Engineer: The target is a metal-dependent hydrolase from Paenibacillus: MVILPETAAESLAIRFMTYNIQHGMGMDASIDIERTAAVIADAGPDVVFLQEVDRFVSRSGGADQIKRLAELTGLPHAEFGRSIDLDGGEYGNGILSRYPLRRLALLELPGEEPRSALVCRAELSSDPEARQELHLIATHLDYGSERCQLDSALSIRQASKLWRGAPAVLGGDFNAMPGSSVLQELQNGEWRAAPGGLGIPTYPSTKPLCQIDYLLLNHSARWGETSVQAWTEREASDHLPLIMDAVLHF

The starting nanobody, with residues numbered sequentially along each chain, is: EVQLLESGGGEVQPGGSLRLSCAASGFTFSGARMSWYRQAPGKQREWVSEIARFDVTRYAESVKGRFTISRDNAKNTLYLQMSSLRAEDTAVYYCAKVSPGGPFGLASHWGQGTLVTVKP

In silico complex, binder last:
């Protein structure tokens, strides 16, 4: 009797978003985290990489913005990566997820303003024996120094031991154009933009002229069909959200 | 050390024009997020305008269409060109380097200010 192999690989379609939310400040100069949450909820992502998140900072009313966003969007799993202390609170990056998260690392990155990369692992299945894991890296790179950006890329590469070729997505505001040295350095390594994922203007939101926000996939994982688009919400931040739909095969 | 030195203030008639300058040193000027703020007598300091990465500009509604922010990276100088000035524009104007964390309310460094008076 011949036992036939399992005929279909298990796969999952995942919507990723990266969004520099400017601590909830819109183009009207008002800070409104509920507006930010509405944009995220309307786009319907499974995973969100956030930049410029406040926690307990007076300008944003002392709110824990990552917790508020998780509550308001219905993405129940959230992690925060501090970049700096700010006005009695903290400021940095975040990850929201439909899937359970475990924080693995917070990388300190160079910049005129201290930067960080938050590294998490998401569990994509309730069955722990399935071992369906996705690694998520959220960052916000220095704006003014090519050396700082390149050193940040090298730090992220050194952290790749945390996923060793398992599925990973890097999302963030790189403060750099597609032809920049930092984008070239990341793509010389394990990272790739999905087809059509470069050259999508994300900044400024009201008249998008340049791309500085990215979602990158690791090359060694089995990524299937992808699509990338800017979400056309122009008022809730000075950046557009960037959306990637991707199929992951296990 | 970050230093910001404003100049160009003075008295002007209603409807007139004035150009403010801010000489900057002690940081990477090109690409930095820079703002102008103002403080009228007896009022809180308010944001006026910002120039950010790639020289993307933003303005308070009260000055949109009348004020233009710009900079000269070769001279490390920020400018505010003000036109169609009104009595309510009378204020001390401040140059600010905006860091950390975004444009409105977390200026990390301030200049001394320069007074603009629009005559009644």
């Amino acid at each position: 009797m011949v036992i036939l192999p399992e005929t279909a690989a298990e796969s999952l379609a995942i919507r990723f978003m990266t969004y520099n939310i400017q601590h909830g400040m819109g183009m009207d100069a008002s800070i409104d985290i509920e507006r930010t949450a509405a944009v995220i909820a309307d786009a319907g992502p499974d995973v969100v990489f956030l930049q410029e998140v406040d926690r307990f900072v007076s300008r944003s009313g002392g709110a824990d913005q990552i917790k508020r966003l998780a509550e308001l969007t219905g993405l129940p799993h959230a992690e925060f990566g501090r970049s700096i202390d700010l006005d009695g609170g903290e400021y940095g990056n975040g990850i929201l997820s439909r899937y359970p998260l475990r924080r693995l690392a917070l990388l300190e990155l160079p910049g005129e303003e201290p930067r960080s990369a938050l590294v998490c692992r998401a569990e994509l299945s309730s069955d722990p024996e399935a071992r369906q894991e996705l690694h998520l890296i959220a960052t916000h790179l220095d704006y003014g120094s090519e050396r700082c950006q390149l050193d940040s890329a090298l730090s992220i590469r050194q952290a790749s031991k945390l996923w060793r070729g398992a599925p990973a997505v890097l999302g963030g505001d790189f403060n750099a154009m597609p032809g920049s040295s930092v984008l070239q350095e990341l793509q010389n390594g394990e990272w790739r933009a999905a087809p059509g994922g470069l050259g999508i203007p994300t900044y400024p939101s009201t008249k998008p002229l340049c791309q500085i926000d990215y979602l990158l996939l690791n090359h060694s994982a089995r990524w299937g069909e992808t699509s990338v688009q800017a979400w056309t919400e122009r008022e809730a931040s000075d950046h557009l959200p960037l959306i990637m739909d991707a199929v992951l095969h296990f | 050390e970050v230093q910001l030195l404003e100049s160009g203030g003075g008295e002007v008639q209603p409807g007139g024009s004035l150009r403010l300058s801010c000489a900057a040193s002690g940081f990477t000027f090109s690409g930095a997020r820079m703002s102008w703020y103002r403080q009228a007598p007896g009022k809180q300091r308010e944001w006026v305008s910002e120039i950010a990465r790639f020289d993307v500009t933003r303005y308070a509604e009260s000055v949109k269409g009348r004020f233009t922010i710009s900079r000269d990276n070769a001279k490390n100088t920020l400018y505010l060109q003000m036109s169609s000035l009104r009595a309510e524009d009378t204020a001390v104007y401040y140059c600010a380097k905006v860091s950390p964390g975004g444009p409105f309310g977390l200026a990390s460094h301030w200049g001394q200010g320069t007074l603009v008076t629009v005559k009644p």

Analyst: All structures and binding outcomes here are predicted rather than measured.

Engineer: What does the swap Ala52Tyr in the binder's CDR2 do?

Analyst: It is expected to hurt. Ala52 only grazes the target's Tyr203, and the model cannot place the tyrosine version reliably. A large ring may not fit here, but that explanation is uncertain. The start remains the working design.

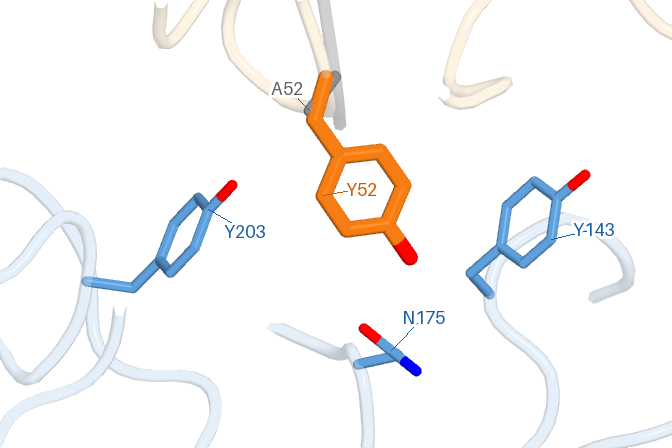
Ala52Tyr with target Tyr143, Asn175 and Tyr203, showing the old side chain in gray, the new one in orange and target residues in blue. These views use one predicted model apiece and draw its polar contacts as dashes; a bond that most other predictions lack is treated as absent in the text.

Engineer: And Gly101Ser, in CDR3?

Analyst: Predicted affinity increases, and this becomes the working design. The glycine backbone hydrogen-bonds to target His23, Arg59 and Glu113. Serine keeps the Arg59 and Glu113 bonds, rests against target Tyr91 and adds a side-chain hydrogen bond to Glu113. A hydroxyl suits a carboxylate, and the gains apparently outweigh the losses, which include a salt bridge from binder Arg33 to target Asp238.

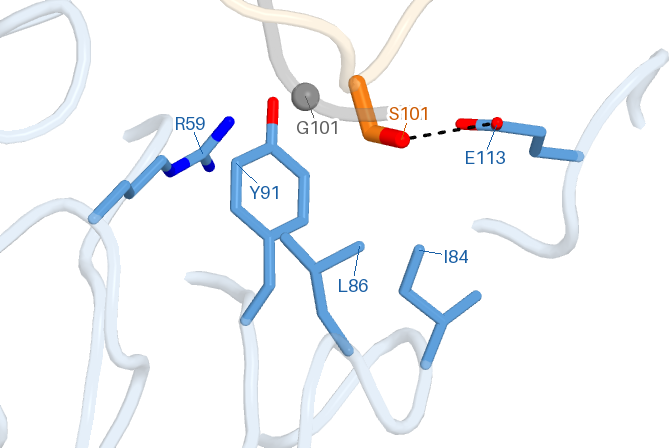
Gly101Ser with target Arg59, Tyr91 and Glu113.

Engineer: What about Ser99Leu in the same loop?

Analyst: That design is inferior by the score, so Ser99 stays. Leucine, like serine, only brushes target Glu113. Some contacts form elsewhere, but binder Thr28 and Ala32 lose their hold on target Tyr143, which may explain the decline.

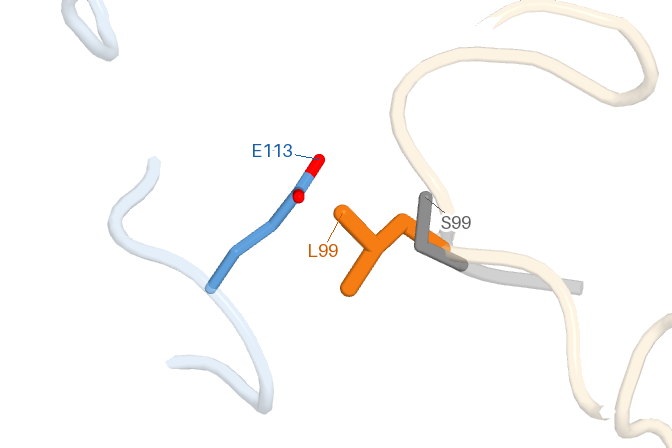
Ser99Leu beside target Glu113.

Engineer: How does Pro103Glu, also in CDR3, fare?

Analyst: Predicted binding is improved, and the swap is kept. Proline has only glancing contact with target His23, Met25 and Arg59, whereas glutamate lies against Met25 and Arg59. Its longer reach probably helps. A negative charge may also suit the arginine, though no salt bridge is modelled.

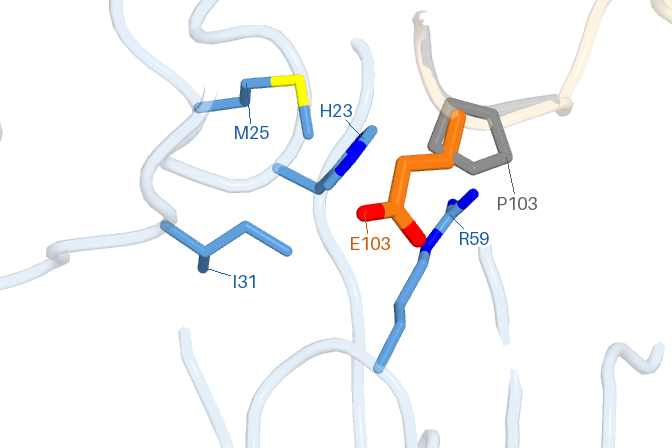
Pro103Glu with target His23, Met25 and Arg59.

Engineer: Suppose Phe54Trp in CDR2 comes together with Phe104Leu in CDR3.

Analyst: Predicted affinity decreases sharply, and both phenylalanines stay. Phe54 sits against target Met177, Tyr203, Cys210 and Ile212, and the bulkier tryptophan loses Tyr203. At binder position 104, leucine keeps target Met25 but loses Ala29. Both largely nonpolar patches seem less well covered, but neither swap can take the blame alone.

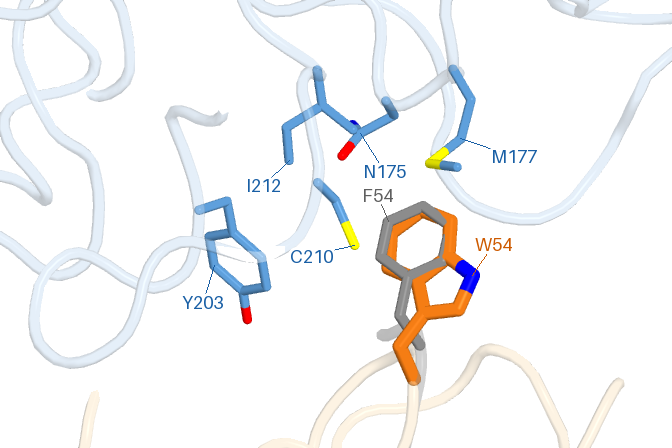
Phe54Trp with target Met177, Tyr203, Cys210 and Ile212.

Engineer: What if Ser101Gly restores the glycine?

Analyst: It is expected to hurt a great deal, so serine stays. The bonds to target Arg59 and Glu113 give way to a backbone bond to Tyr91, and binder Pro100 comes off target Glu112 and Tyr143. Binder Arg33 regains its salt bridge with target Asp238, but that does not compensate. Serine seems to help position its neighbor too.

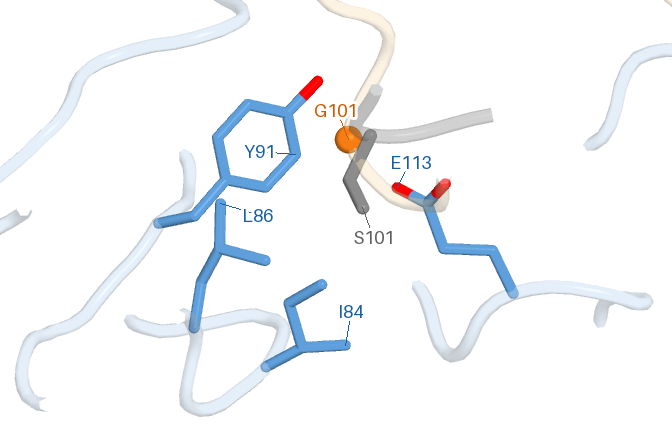
Ser101Gly with target Ile84, Leu86, Tyr91 and Glu113.

Engineer: And Pro100Ser, at that neighbor?

Analyst: By the score it is far inferior, so proline is retained. Pro100 nestles against target Glu112, Glu113 and Tyr143. Serine trades that packing for hydrogen bonds to target Tyr91 and Arg115. The proline ring probably supplies both contact surface and loop stiffness, which those bonds do not replace.

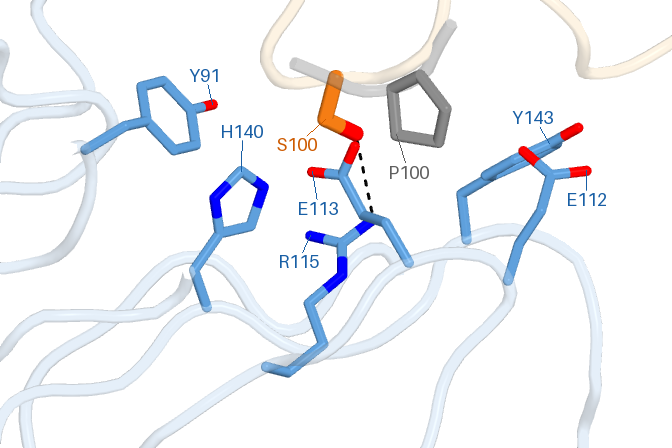
Pro100Ser with target Tyr91, Glu112, Glu113, Arg115 and Tyr143.

Engineer: What happens with Ser101Leu?

Analyst: Predicted binding is greatly reduced, and the swap is dropped. Leucine reaches target Ile84 and Glu113 but makes none of serine's hydrogen bonds, and binder Pro100 again leaves target Glu112 and Tyr143. Together with the glycine result, this suggests that the position needs a small hydrogen-bonding side chain.

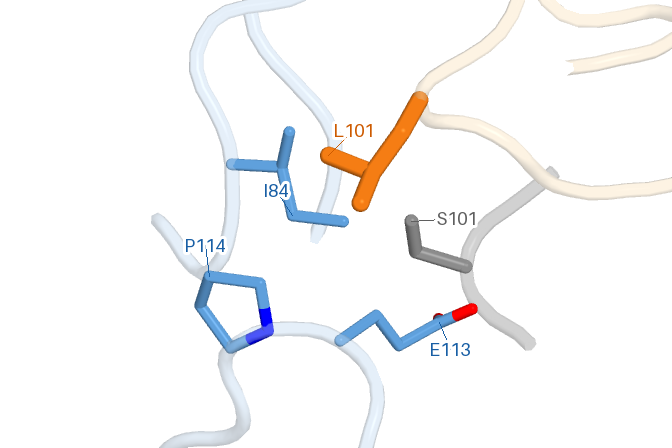
Ser101Leu with target Ile84, Glu113 and Pro114, with the old binder overlaid on the new pose.

Engineer: How about Ser99Val with Pro100His?

Analyst: The pair is expected to hurt badly, and neither is kept. Valine presses on target Glu113, while histidine hydrogen-bonds to it and touches Ile84. However, the binder shifts, and its Ser101 loses the packing on target Tyr91 and the backbone bond to Glu113. Losing proline is a plausible cause, though valine's share is unknown.

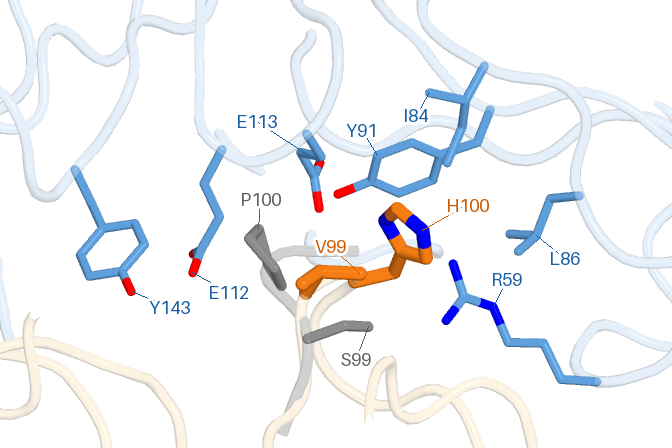
Ser99Val and Pro100His with target Ile84, Tyr91, Glu112, Glu113 and Tyr143.

Engineer: What does Phe104Thr do by itself?

Analyst: Predicted affinity decreases, so Phe104 remains. Its ring covers target Met25 and Ala29, while threonine makes no lasting contact. A short polar side chain seems poorly suited to reaching this nonpolar patch.

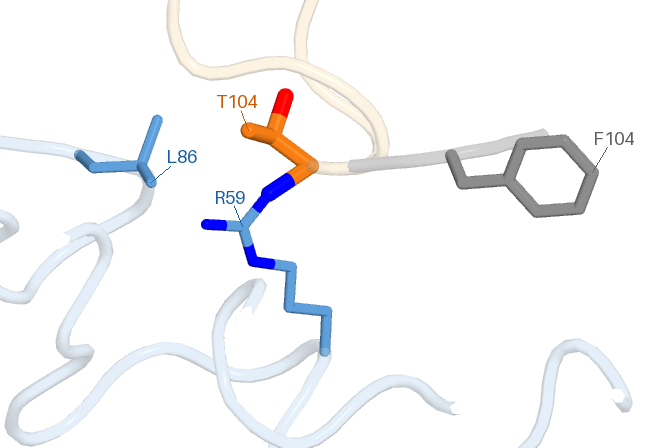
Phe104Thr with target Arg59 and Leu86, with the old binder overlaid on the new pose.

Engineer: And Gly31Leu in CDR1, combined with Glu103Gly?

Analyst: This design is superior by the score, and both swaps enter the working design. Leucine settles onto target Tyr143, which glycine hardly reaches, while Gly103 gives up the packing on target Met25 and Arg59. The binder also repositions. Its framework Trp47 meets target Ala29, its Arg58 hydrogen-bonds to target Gln22 and the Gly26 backbone, and its Thr28 and Ala32 leave target Tyr143. The gain could come from either swap or from both.

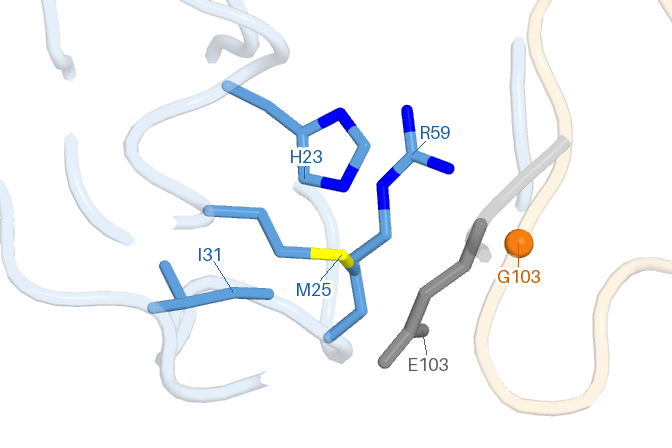
Glu103Gly with target His23, Met25 and Arg59.

Engineer: What about Arg53Ile in CDR2?

Analyst: There is a large decrease in predicted affinity, so arginine stays. In this pose Arg53 only skims target Asn175 and Tyr203, and isoleucine actually makes fuller contact with Tyr203. The contacts do not explain the loss.

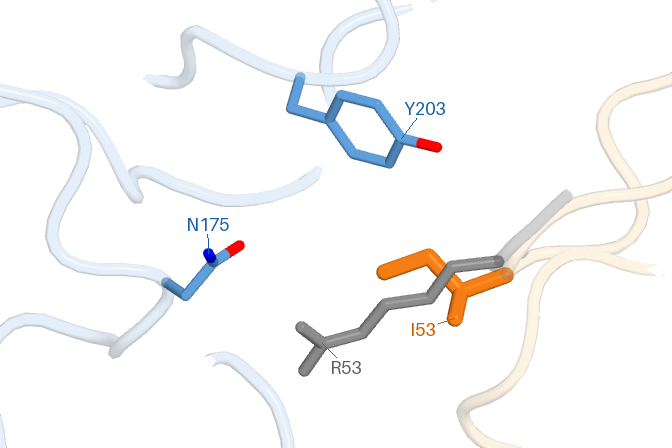
Arg53Ile with target Asn175 and Tyr203.

Engineer: And Val56Leu, further along CDR2?

Analyst: Predicted binding is essentially unchanged, and Val56 is retained. Both side chains rest on target Pro204. Leucine also reaches target Met27, so there appears to be room for it, but no clear benefit.

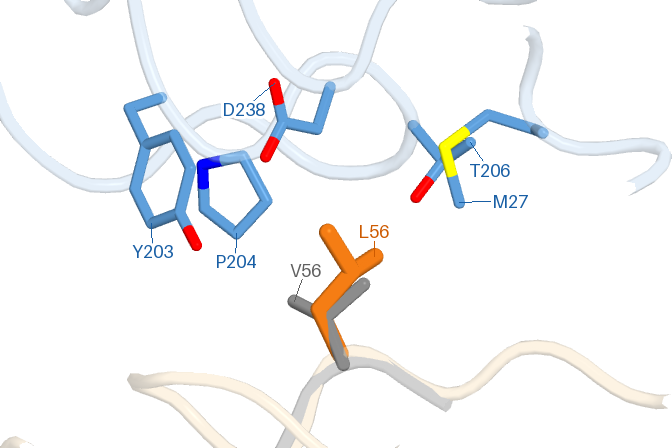
Val56Leu with target Met27, Tyr203 and Pro204.

Engineer: How does Lys97Arg do, at the base of CDR3?

Analyst: It is less likely to bind, by the model, so lysine stays. Both form a salt bridge with target Glu112, and arginine adds a hydrogen bond to target Tyr143. Those contacts leave the decline unexplained.

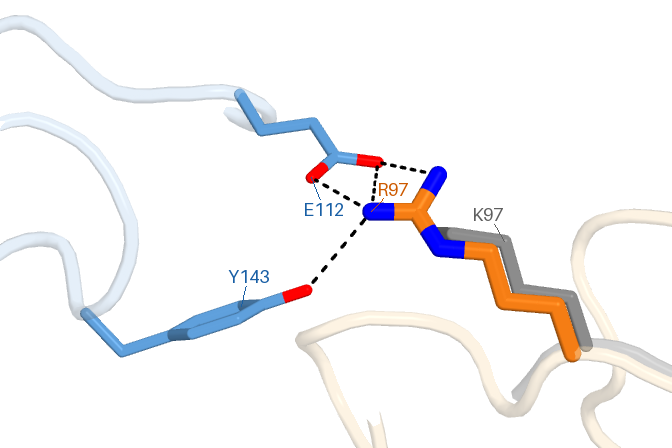
Lys97Arg with target Glu112 and Tyr143.

Engineer: What about Leu31Thr in CDR1?

Analyst: Predicted binding is reduced, and Leu31 is kept. Both residues touch target Tyr143, but leucine's larger nonpolar surface probably suits the aromatic ring better.

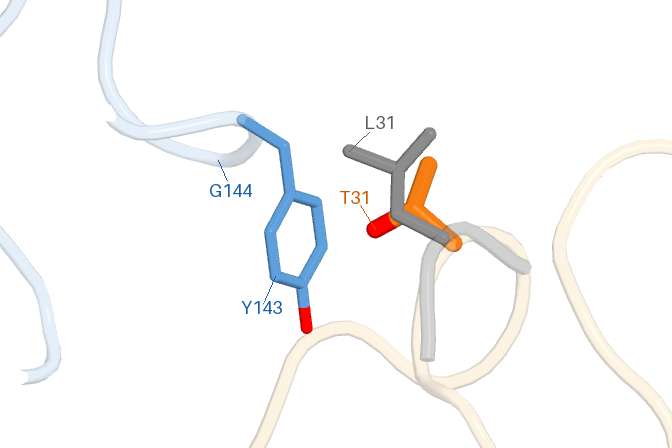
Leu31Thr with target Tyr143 and Gly144.

Engineer: And Gly102Ile in CDR3?

Analyst: That design is much less likely to bind, by the model, so glycine remains. Gly102 lightly touches target His23 and Arg59. Isoleucine lies against target Ile84, Leu86 and Glu113, and its backbone bonds to Arg59 and Glu113. But binder Ser101 loses its bond to target Arg59, and binder Pro100 comes off target Glu112 and Glu113. The added bulk seems to win contacts at its neighbors' expense.

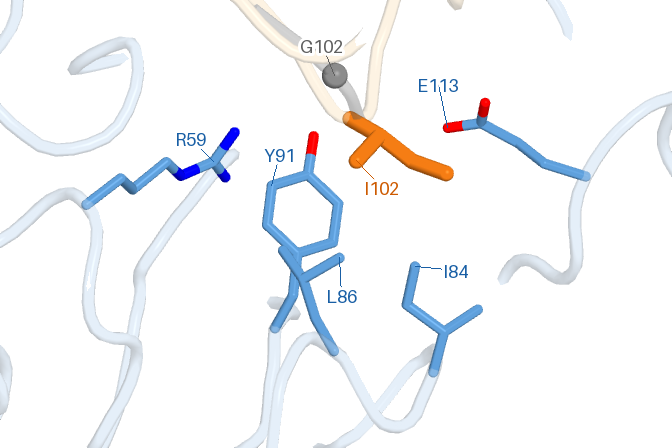
Gly102Ile with target Arg59, Ile84, Leu86 and Glu113.

Engineer: What does Ser99Leu do in the current working design?

Analyst: Here it is expected to help, and it is carried forward. Serine scarcely reaches target Glu112 and Glu113, while leucine fits against both, presumably along their hydrocarbon portions. Binder Pro100 loses target Glu112 but gains a backbone hydrogen bond to Tyr91. The same swap is unfavorable in the earlier design, so the intervening changes at binder positions 31 and 103 may bring leucine within reach.

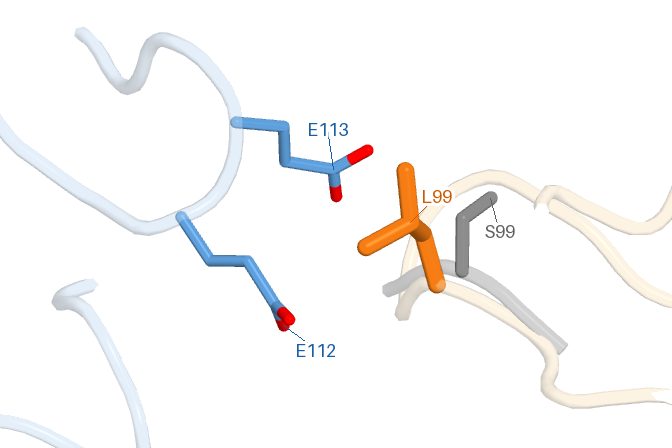
Ser99Leu with target Glu112 and Glu113.

Engineer: Which design comes out best overall?

Analyst: The one that differs from the start by Gly31Leu, Ser99Leu, Gly101Ser and Pro103Gly. Its predicted binding is greatly improved over the start, and its interface is modelled with confidence.

Its sequence is: EVQLLESGGGEVQPGGSLRLSCAASGFTFSLARMSWYRQAPGKQREWVSEIARFDVTRYAESVKGRFTISRDNAKNTLYLQMSSLRAEDTAVYYCAKVLPSGGFGLASHWGQGTLVTVKP

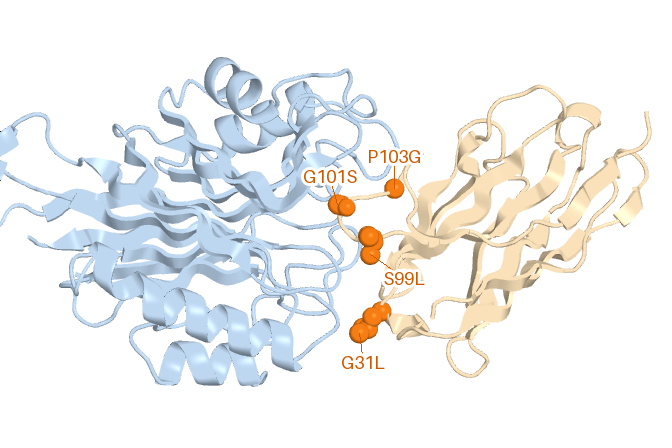
The whole final complex, with the target in pale blue, the binder in pale orange and side chains that differ from the start as orange spheres.

Engineer: So what does this target want from a binder?

Analyst: The predictions favor a closely fitted CDR3. Lys97 pairs with target Glu112, a rigid Pro100 meets target Tyr91 and Tyr143, and a small, polar Ser101 bonds to target Arg59 and Glu113, with glycine beside it at 102. They also favor nonpolar side chains around that core: Leu31 on target Tyr143, Phe104 on target Met25 and, where the pose allows, Leu99 along target Glu112 and Glu113.

In CDR2, they favor keeping Arg53 and accept valine or leucine at 56. The best design also has Phe54 in the patch around target Tyr203 and Cys210, and Arg58 bonded to target Gln22 and Gly26, though no swap isolates either.

The predictions argue against bulk at binder positions 101 and 102, replacing Pro100, and short polar side chains at 31 or 104. An added contact tends not to pay when it disturbs the hold of the binder's Pro100 and Ser101.